The target is a putative component of a toxin-antitoxin plasmid stabilization module from Micromonosporaceae.

Target sequence: MRKEILKSRLTKAEAAKVQAIMDRVAEGRTRPGDVKPLRDGVLEVRIRVGDRRLRLAFAEGTDSLVLLALHFFQKQQQNESRHVEVAVDRFRDWKSRHGG

Starting minibinder sequence: MSEKEAISLIEKKAEEAVKEMEKIHEDFKKKKKIDEKSEKKVEEKLKKVYNNFDNQVHDILKSFSPSGKLPRSVRAALIKQRARPFLVFQMKPQ

The predicted pose of the binder on its target:
Amino acid sequence: MRKEILKSRLTKAEAAKVQAIMDRVAEGRTRPGDVKPLRDGVLEVRIRVGDRRLRLAFAEGTDSLVLLALHFFQKQQQNESRHVEVAVDRFRDWKSRHGG
Amino acid sequence: MSEKEAISLIEKKAEEAVKEMEKIHEDFKKKKKIDEKSEKKVEEKLKKVYNNFDNQVHDILKSFSPSGKLPRSVRAALIKQRARPFLVFQMKPQ
Repeated sequence: MRKEILKSRLTKAEAAKVQAIMDRVAEGRTRPGDVKPLRDGVLEVRIRVGDRRLRLAFAEGTDSLVLLALHFFQKQQQNESRHVEVAVDRFRDWKSRHGG
Repeated sequence: MSEKEAISLIEKKAEEAVKEMEKIHEDFKKKKKIDEKSEKKVEEKLKKVYNNFDNQVHDILKSFSPSGKLPRSVRAALIKQRARPFLVFQMKPQ
């Protein structure tokens, strides 16, 4: 419970960097490594700030673009599949709450 | 509703949500006592603003395109504008 709460939140600098990447995605100006397709229509925006590896999952659907919550993790290489599962589950939950 | 009108309305709702969240952050910053209970209350307020924004966008999209087909321009606006209040919601008050 110690540092985990603080690490789950974005700094102003991190949020600005994520927004800049999302602007590039929206405008079709992605750079190598900005976006990785995952599964079930979910995409992953990848940001590295200091030692933090930030992931932002969103769906590129026809009518249900979903900006999923960020998962902060401590450069744990084996953690990626758990974060993808959370993102997919949250997308599923969002769709159930919005009829689609 | 036209494509331009949908984009404009999405942008307006995102701006309103961001401004509301920024005010919540500012009010919290002015508190003389910062504790876990007040931080949790701020988080609940921000979550409510975000969920309201998300519902508003959903309603705009259903009104604009009941079939669910979105032109590229509307999709781009969605990506851009949904990020704004979501990121503010994820930020810690200074």

Nothing here is measured in a lab: the structures are predicted, and each effect is judged by a computed score for the interface.

## Position 89

The first mutant changes F to M at position 89, in the binder's third helix, and scores above the start, becoming the incumbent. Neither side chain keeps a steady contact with the target. Elsewhere, binder L61 gains packing against target D63, and binder D54 loses its hydrogen bond to target W94. These contacts do not readily explain the gain.

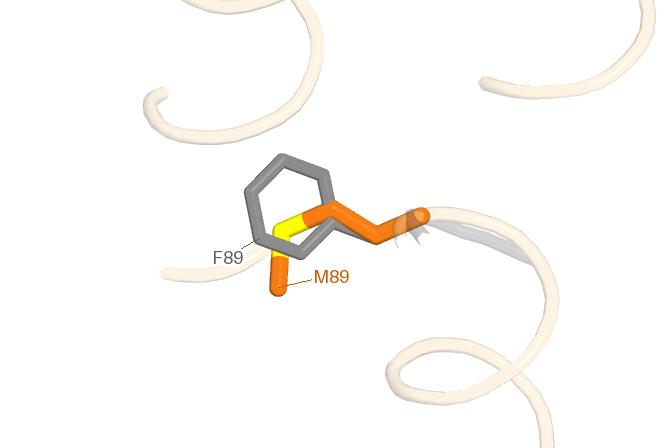
F to M at position 89, with the old side chain gray and the new one orange; target residues, blue in close-ups, are too distant to appear. Here and below, any dashes link polar atoms that lie close in one sampled model; a bond that most other predictions lack is treated as absent in the text.

## Position 75

With R to K at position 75, in helix 3, predicted binding is essentially unchanged, and the incumbent stays. Arginine forms a salt bridge with target E60, whereas the shorter lysine only grazes target D63. The binder shifts, and its L70 moves from target D63 to S64. The salt bridge appears dispensable.

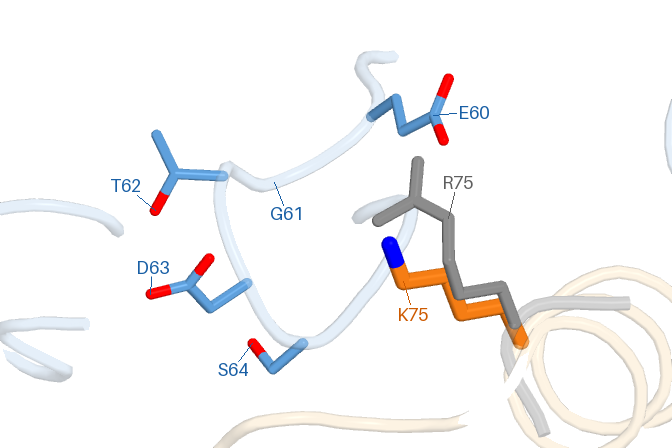
R to K at position 75, beside target E60, D63 and S64.

## Positions 87 and 92

This mutant combines L to W at position 87 with K to W at position 92. Predicted binding is far weaker, and neither is kept. In the incumbent, L87 on helix 3 nestles against target L10, V18 and Q19, while K92 in the tail lies against target R9 and shares a backbone hydrogen bond with target L10. The mutant cannot be placed reliably. Tryptophan may overfill the leucine's site, but either mutation could be responsible.

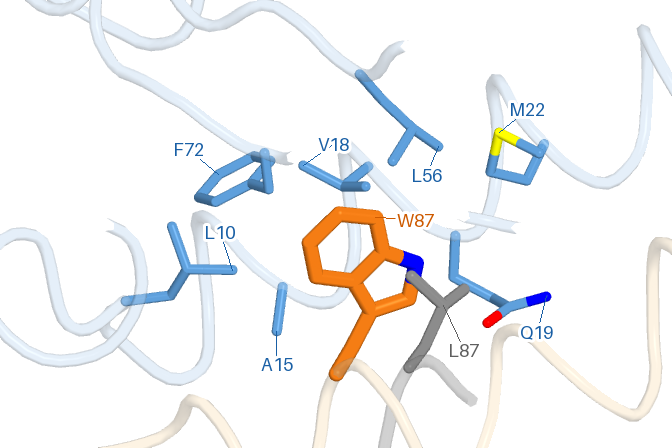
L to W at position 87, among target L10, V18, Q19 and M22.

## Positions 75 and 87

Pairing R to K at position 75 with L to F at position 87 scores far below the incumbent, and the pair is dropped. No dependable binding arrangement emerges. Since the lysine alone is neutral, suspicion falls on phenylalanine, whose rigid ring probably fits poorly where leucine meets target L10, V18 and Q19.

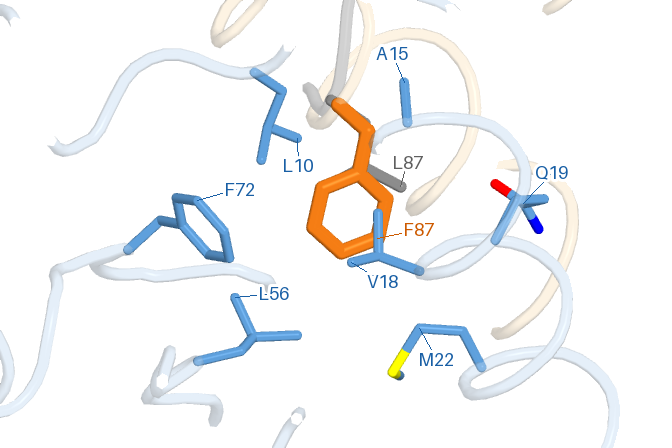
L to F at position 87, with target L10, V18, Q19 and F72.

## Position 70

Changing L to F at position 70, in the loop before helix 3, scores level with the incumbent and is not adopted. Leucine rests on target D63, and phenylalanine on target S64. The binder repositions, losing the salt bridge from its R75 to target E60 and the contact of its F86 with target L67. This polar target loop seems to offer a larger hydrophobic group no advantage.

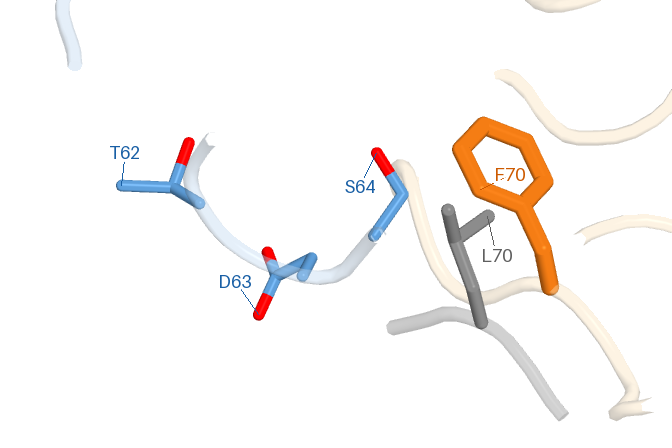
L to F at position 70, next to target T62, D63 and S64.

## Position 90

After Q to G at position 90, at the end of helix 3, predicted binding is about the same, so glutamine stays. Glycine gives up packing against target L10 but preserves the backbone hydrogen bond to it, and binder M91 adds a backbone hydrogen bond to target R9. The main chain seems to matter more here than the side chain.

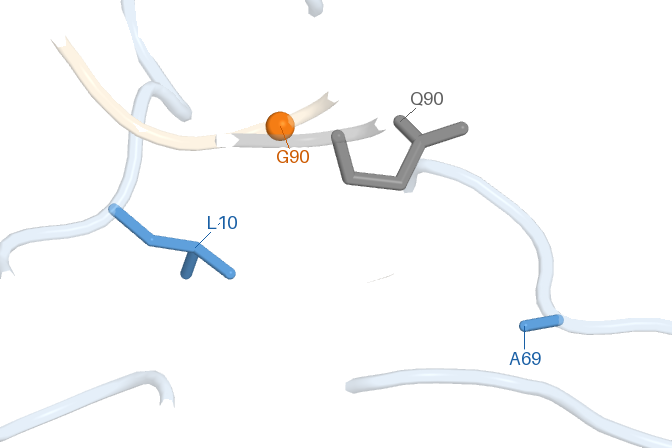
Q to G at position 90, near target L10 and A69.

## Positions 79 and 87

Together, I to A at position 79 and L to Y at position 87 are predicted to destabilize the complex greatly, and both are discarded. The incumbent's I79, on helix 3, covers target M22, V25, A26 and L65, while the mutant has no trustworthy placement. Alanine would leave that hydrophobic patch underfilled, and tyrosine puts another aromatic ring at position 87. Either could account for the loss.

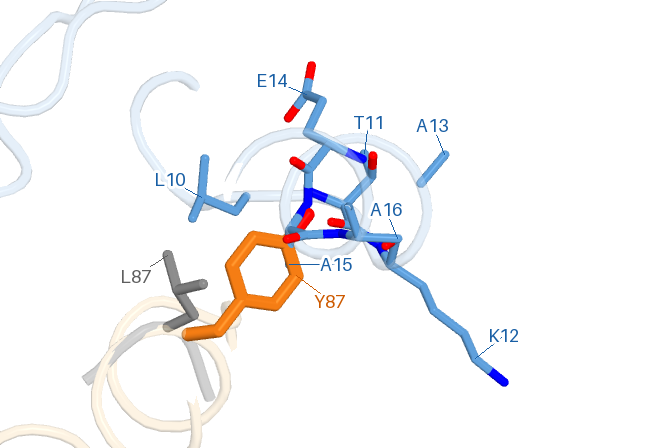
L to Y at position 87, laid onto the incumbent's pose, near target L10, K12 and A15.

## Positions 82 and 86

The mutant with R to M at position 82 and F to V at position 86, both in helix 3, is inferior by the score and is set aside. Arginine's hydrogen bond to target S64 gives way to methionine packing against target L68. Phenylalanine spans target L56, L67, L68 and A69, but valine reaches only A69, and the binder shifts. Poorer coverage of the target's strands is a plausible cause, as is the lost hydrogen bond.

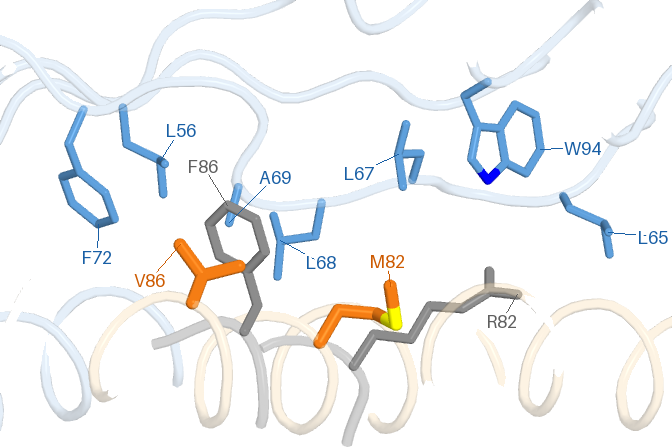
R to M at position 82 and F to V at position 86, with target L56, L67, L68 and A69.

## Positions 29 and 42

With K to L at position 29 and V to M at position 42, predicted binding is improved, and this mutant becomes the incumbent. Position 29, in helix 1, makes no lasting target contact either way. On helix 2, methionine reaches target R9, which valine does not, and binder E39 gains a salt bridge to the same arginine. Engaging R9 is the likelier explanation, though neither mutation is tested alone.

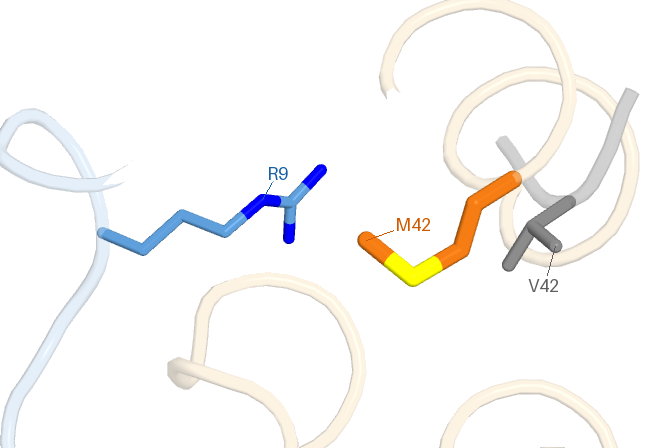
V to M at position 42, beside target R9.

## Positions 90 and 92

Combining Q to M at position 90 with K to A at position 92 leaves predicted binding unchanged, and neither is retained. Methionine adds contact with target L70, while alanine gives up lysine's packing against target R9. Both keep their backbone hydrogen bonds to target L10, which may be why such different side chains are tolerated.

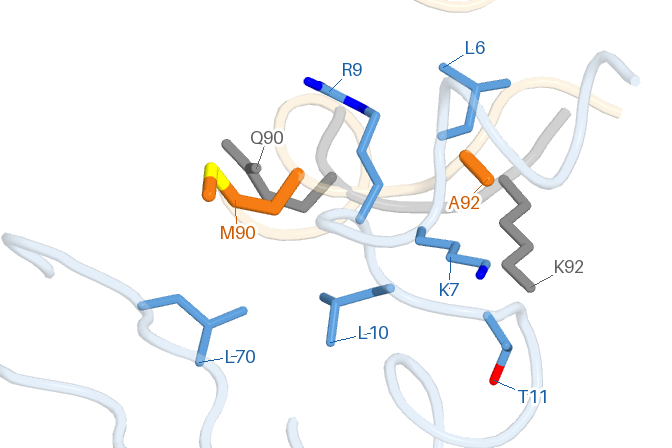
Q to M at position 90 and K to A at position 92, with target R9, L10 and L70.

## Position 92

The mutation K to V at position 92 scores on a par with the incumbent, which stands. Valine maintains the contact with target R9 and the backbone bond to target L10, and also touches target L6. The lysine's charge appears unnecessary, and the added hydrophobic contact brings no evident benefit.

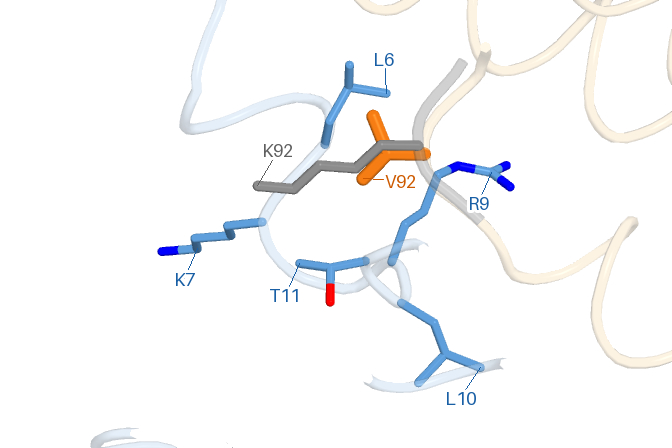
K to V at position 92, alongside target L6, R9 and L10.

## Positions 72 and 90

Here R to K at position 72 accompanies Q to M at position 90. The mutant is equivalent by the score and is not carried forward. Arginine, early in helix 3, only brushes target E27 and G28, so lysine's lack of contact probably costs little. Methionine again reaches target L70 without an overall gain.

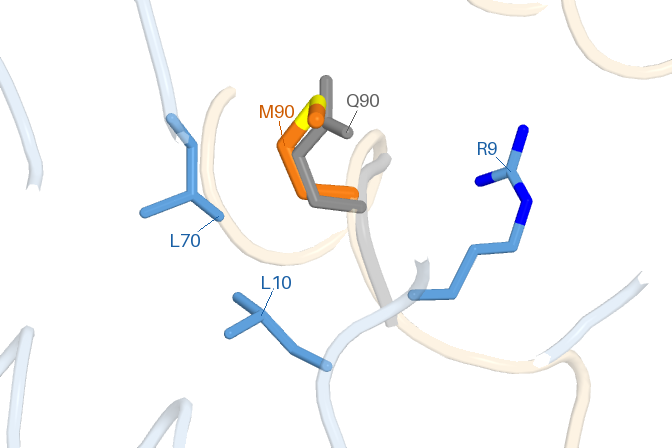
Q to M at position 90, near target R9, L10 and L70.

## Position 75 again

For R to H at position 75, predicted binding is little changed, and arginine remains. Histidine trades the salt bridge with target E60 for packing against target V66, and binder R82 loses its hydrogen bond to the backbone of target L65. As with lysine, the design seems able to do without the bridge.

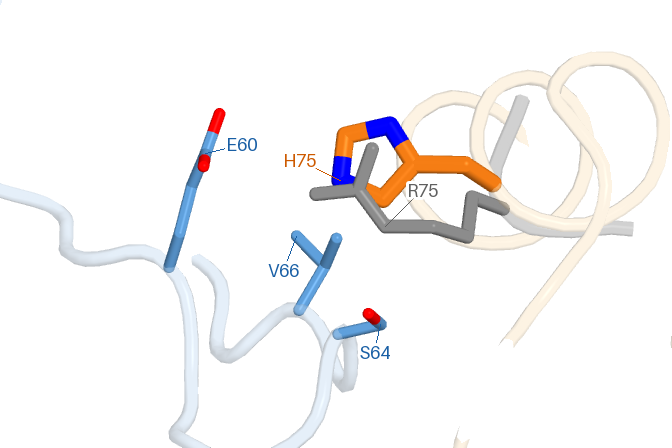
R to H at position 75, with target E60, S64 and V66.

## Position 35

Changing D to L at position 35, in the loop between helices 1 and 2, is far inferior by the score and is rejected. Aspartate has only a glancing contact with target I5, yet the mutant cannot be positioned with confidence. The contacts do not explain this. Aspartate often caps the start of a helix, so it may support the binder's own shape.

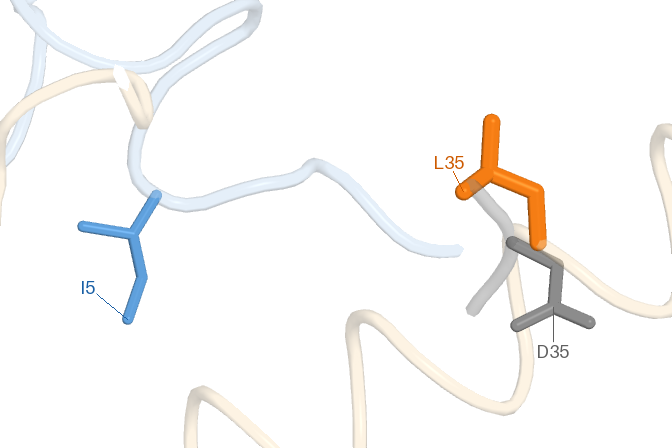
D to L at position 35, near target I5.

## Positions 39 and 85

Together, E to L at position 39 and P to V at position 85 are predicted to stabilize the complex, giving a new incumbent. On helix 2, leucine keeps glutamate's contact with target I5, a natural hydrophobic partner, while binder E43 takes over the salt bridge to target R9.

Neither residue at position 85 steadily touches the target, but replacing proline may regularize helix 3. Binder K80 and R84 gain backbone hydrogen bonds to target Q19, although binder I79 loses contact with target M22 and V25. The contributions of the two mutations cannot be separated.

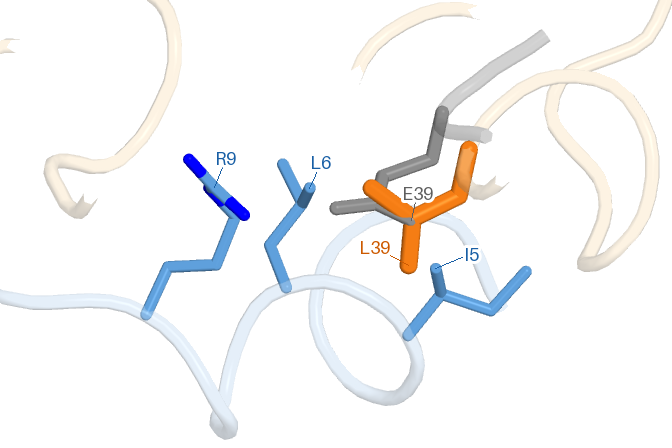
E to L at position 39, beside target I5, L6 and R9.

## Positions 70 and 90

With L to V at position 70 and Q to E at position 90, predicted binding holds steady, as does the incumbent. The shorter valine hardly reaches target D63. Glutamate reproduces glutamine's backbone bond to target L10 and its packing against target L10 and L70, suggesting that this position accepts a negative charge.

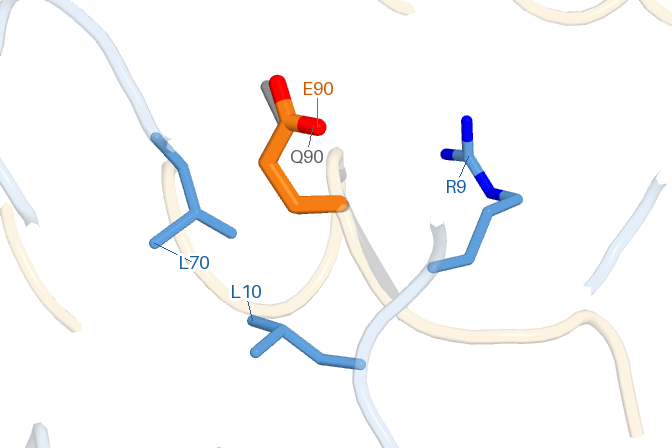
Q to E at position 90, with target R9, L10 and L70.

## Positions 70 and 76

The pairing of L to M at position 70 with A to G at position 76 scores about even with the incumbent and is not kept. Packing against target D63 dwindles to a light touch with methionine, as does the contact with target A26 when glycine enters helix 3. Both contacts appear peripheral.

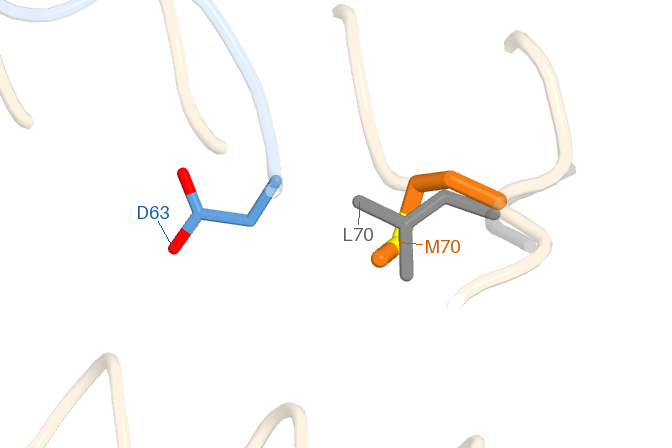
L to M at position 70, next to target D63.

## Position 83

With A to Y at position 83, midway along helix 3, predicted binding is reduced, and alanine stays. Alanine touches only target M22. Tyrosine also reaches target L56, F58, L67, L68 and A69, and hydrogen bonds to the L68 backbone. However, binder K80 and R84 lose their bonds to target Q19, and K80 leaves target D23. The ring may wedge the two helices apart, costing more than its new contacts return.

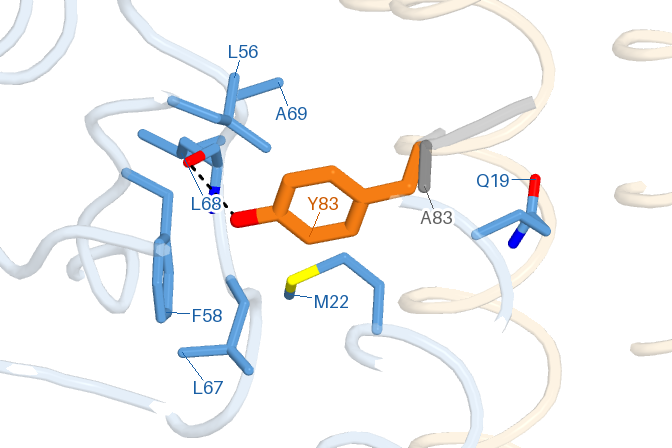
A to Y at position 83, among target Q19, M22, L56, F58 and L68.

## The top-ranked design

The best design overall carries K to L at position 29, E to L at position 39, V to M at position 42, P to V at position 85 and F to M at position 89. It scores far above the start, and its interface is predicted with confidence.

Final sequence: MSEKEAISLIEKKAEEAVKEMEKIHEDFLKKKKIDEKSLKKMEEKLKKVYNNFDNQVHDILKSFSPSGKLPRSVRAALIKQRARVFLVMQMKPQ

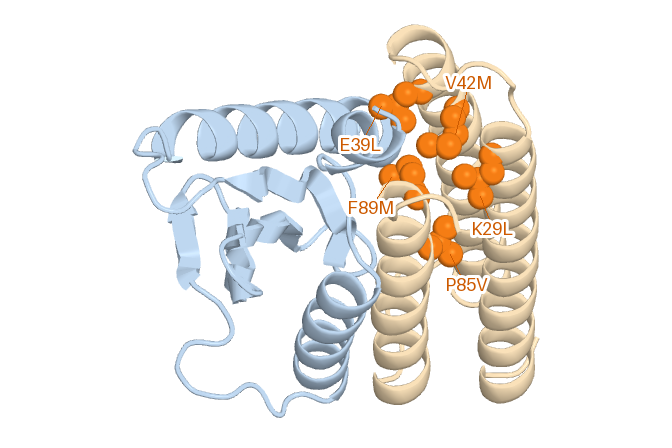
The whole final complex, with the target pale blue, the binder pale orange and side chains that differ from the start as orange spheres.

## What the target wants

The predictions favor a hydrophobic face on binder helix 3: isoleucine at 79 against target A26 and L65, a small residue at 83 against target M22, phenylalanine at 86 across the target's strands, and leucine at 87 against target L10, V18 and Q19. Alongside, binder K80 and R82 form salt bridges with target E27 and D63, respectively. The preferences at 79, 82, 86 and 87 are inferred from contacts and double mutants.

They also favor helix 2 meeting target I5 and R9 through hydrophobic residues at 39 and 42 and an acid at 43. Binder positions 90 and 92 bond to target L10 through the backbone and accept varied side chains, while 70 and 75 also tolerate every replacement tried on its own.

The changes to avoid, by these predictions, are an aromatic ring at 87, tyrosine at 83, replacing binder R82 and F86 together with smaller hydrophobic residues, and leucine in place of binder D35, however slight that aspartate's contact with the target.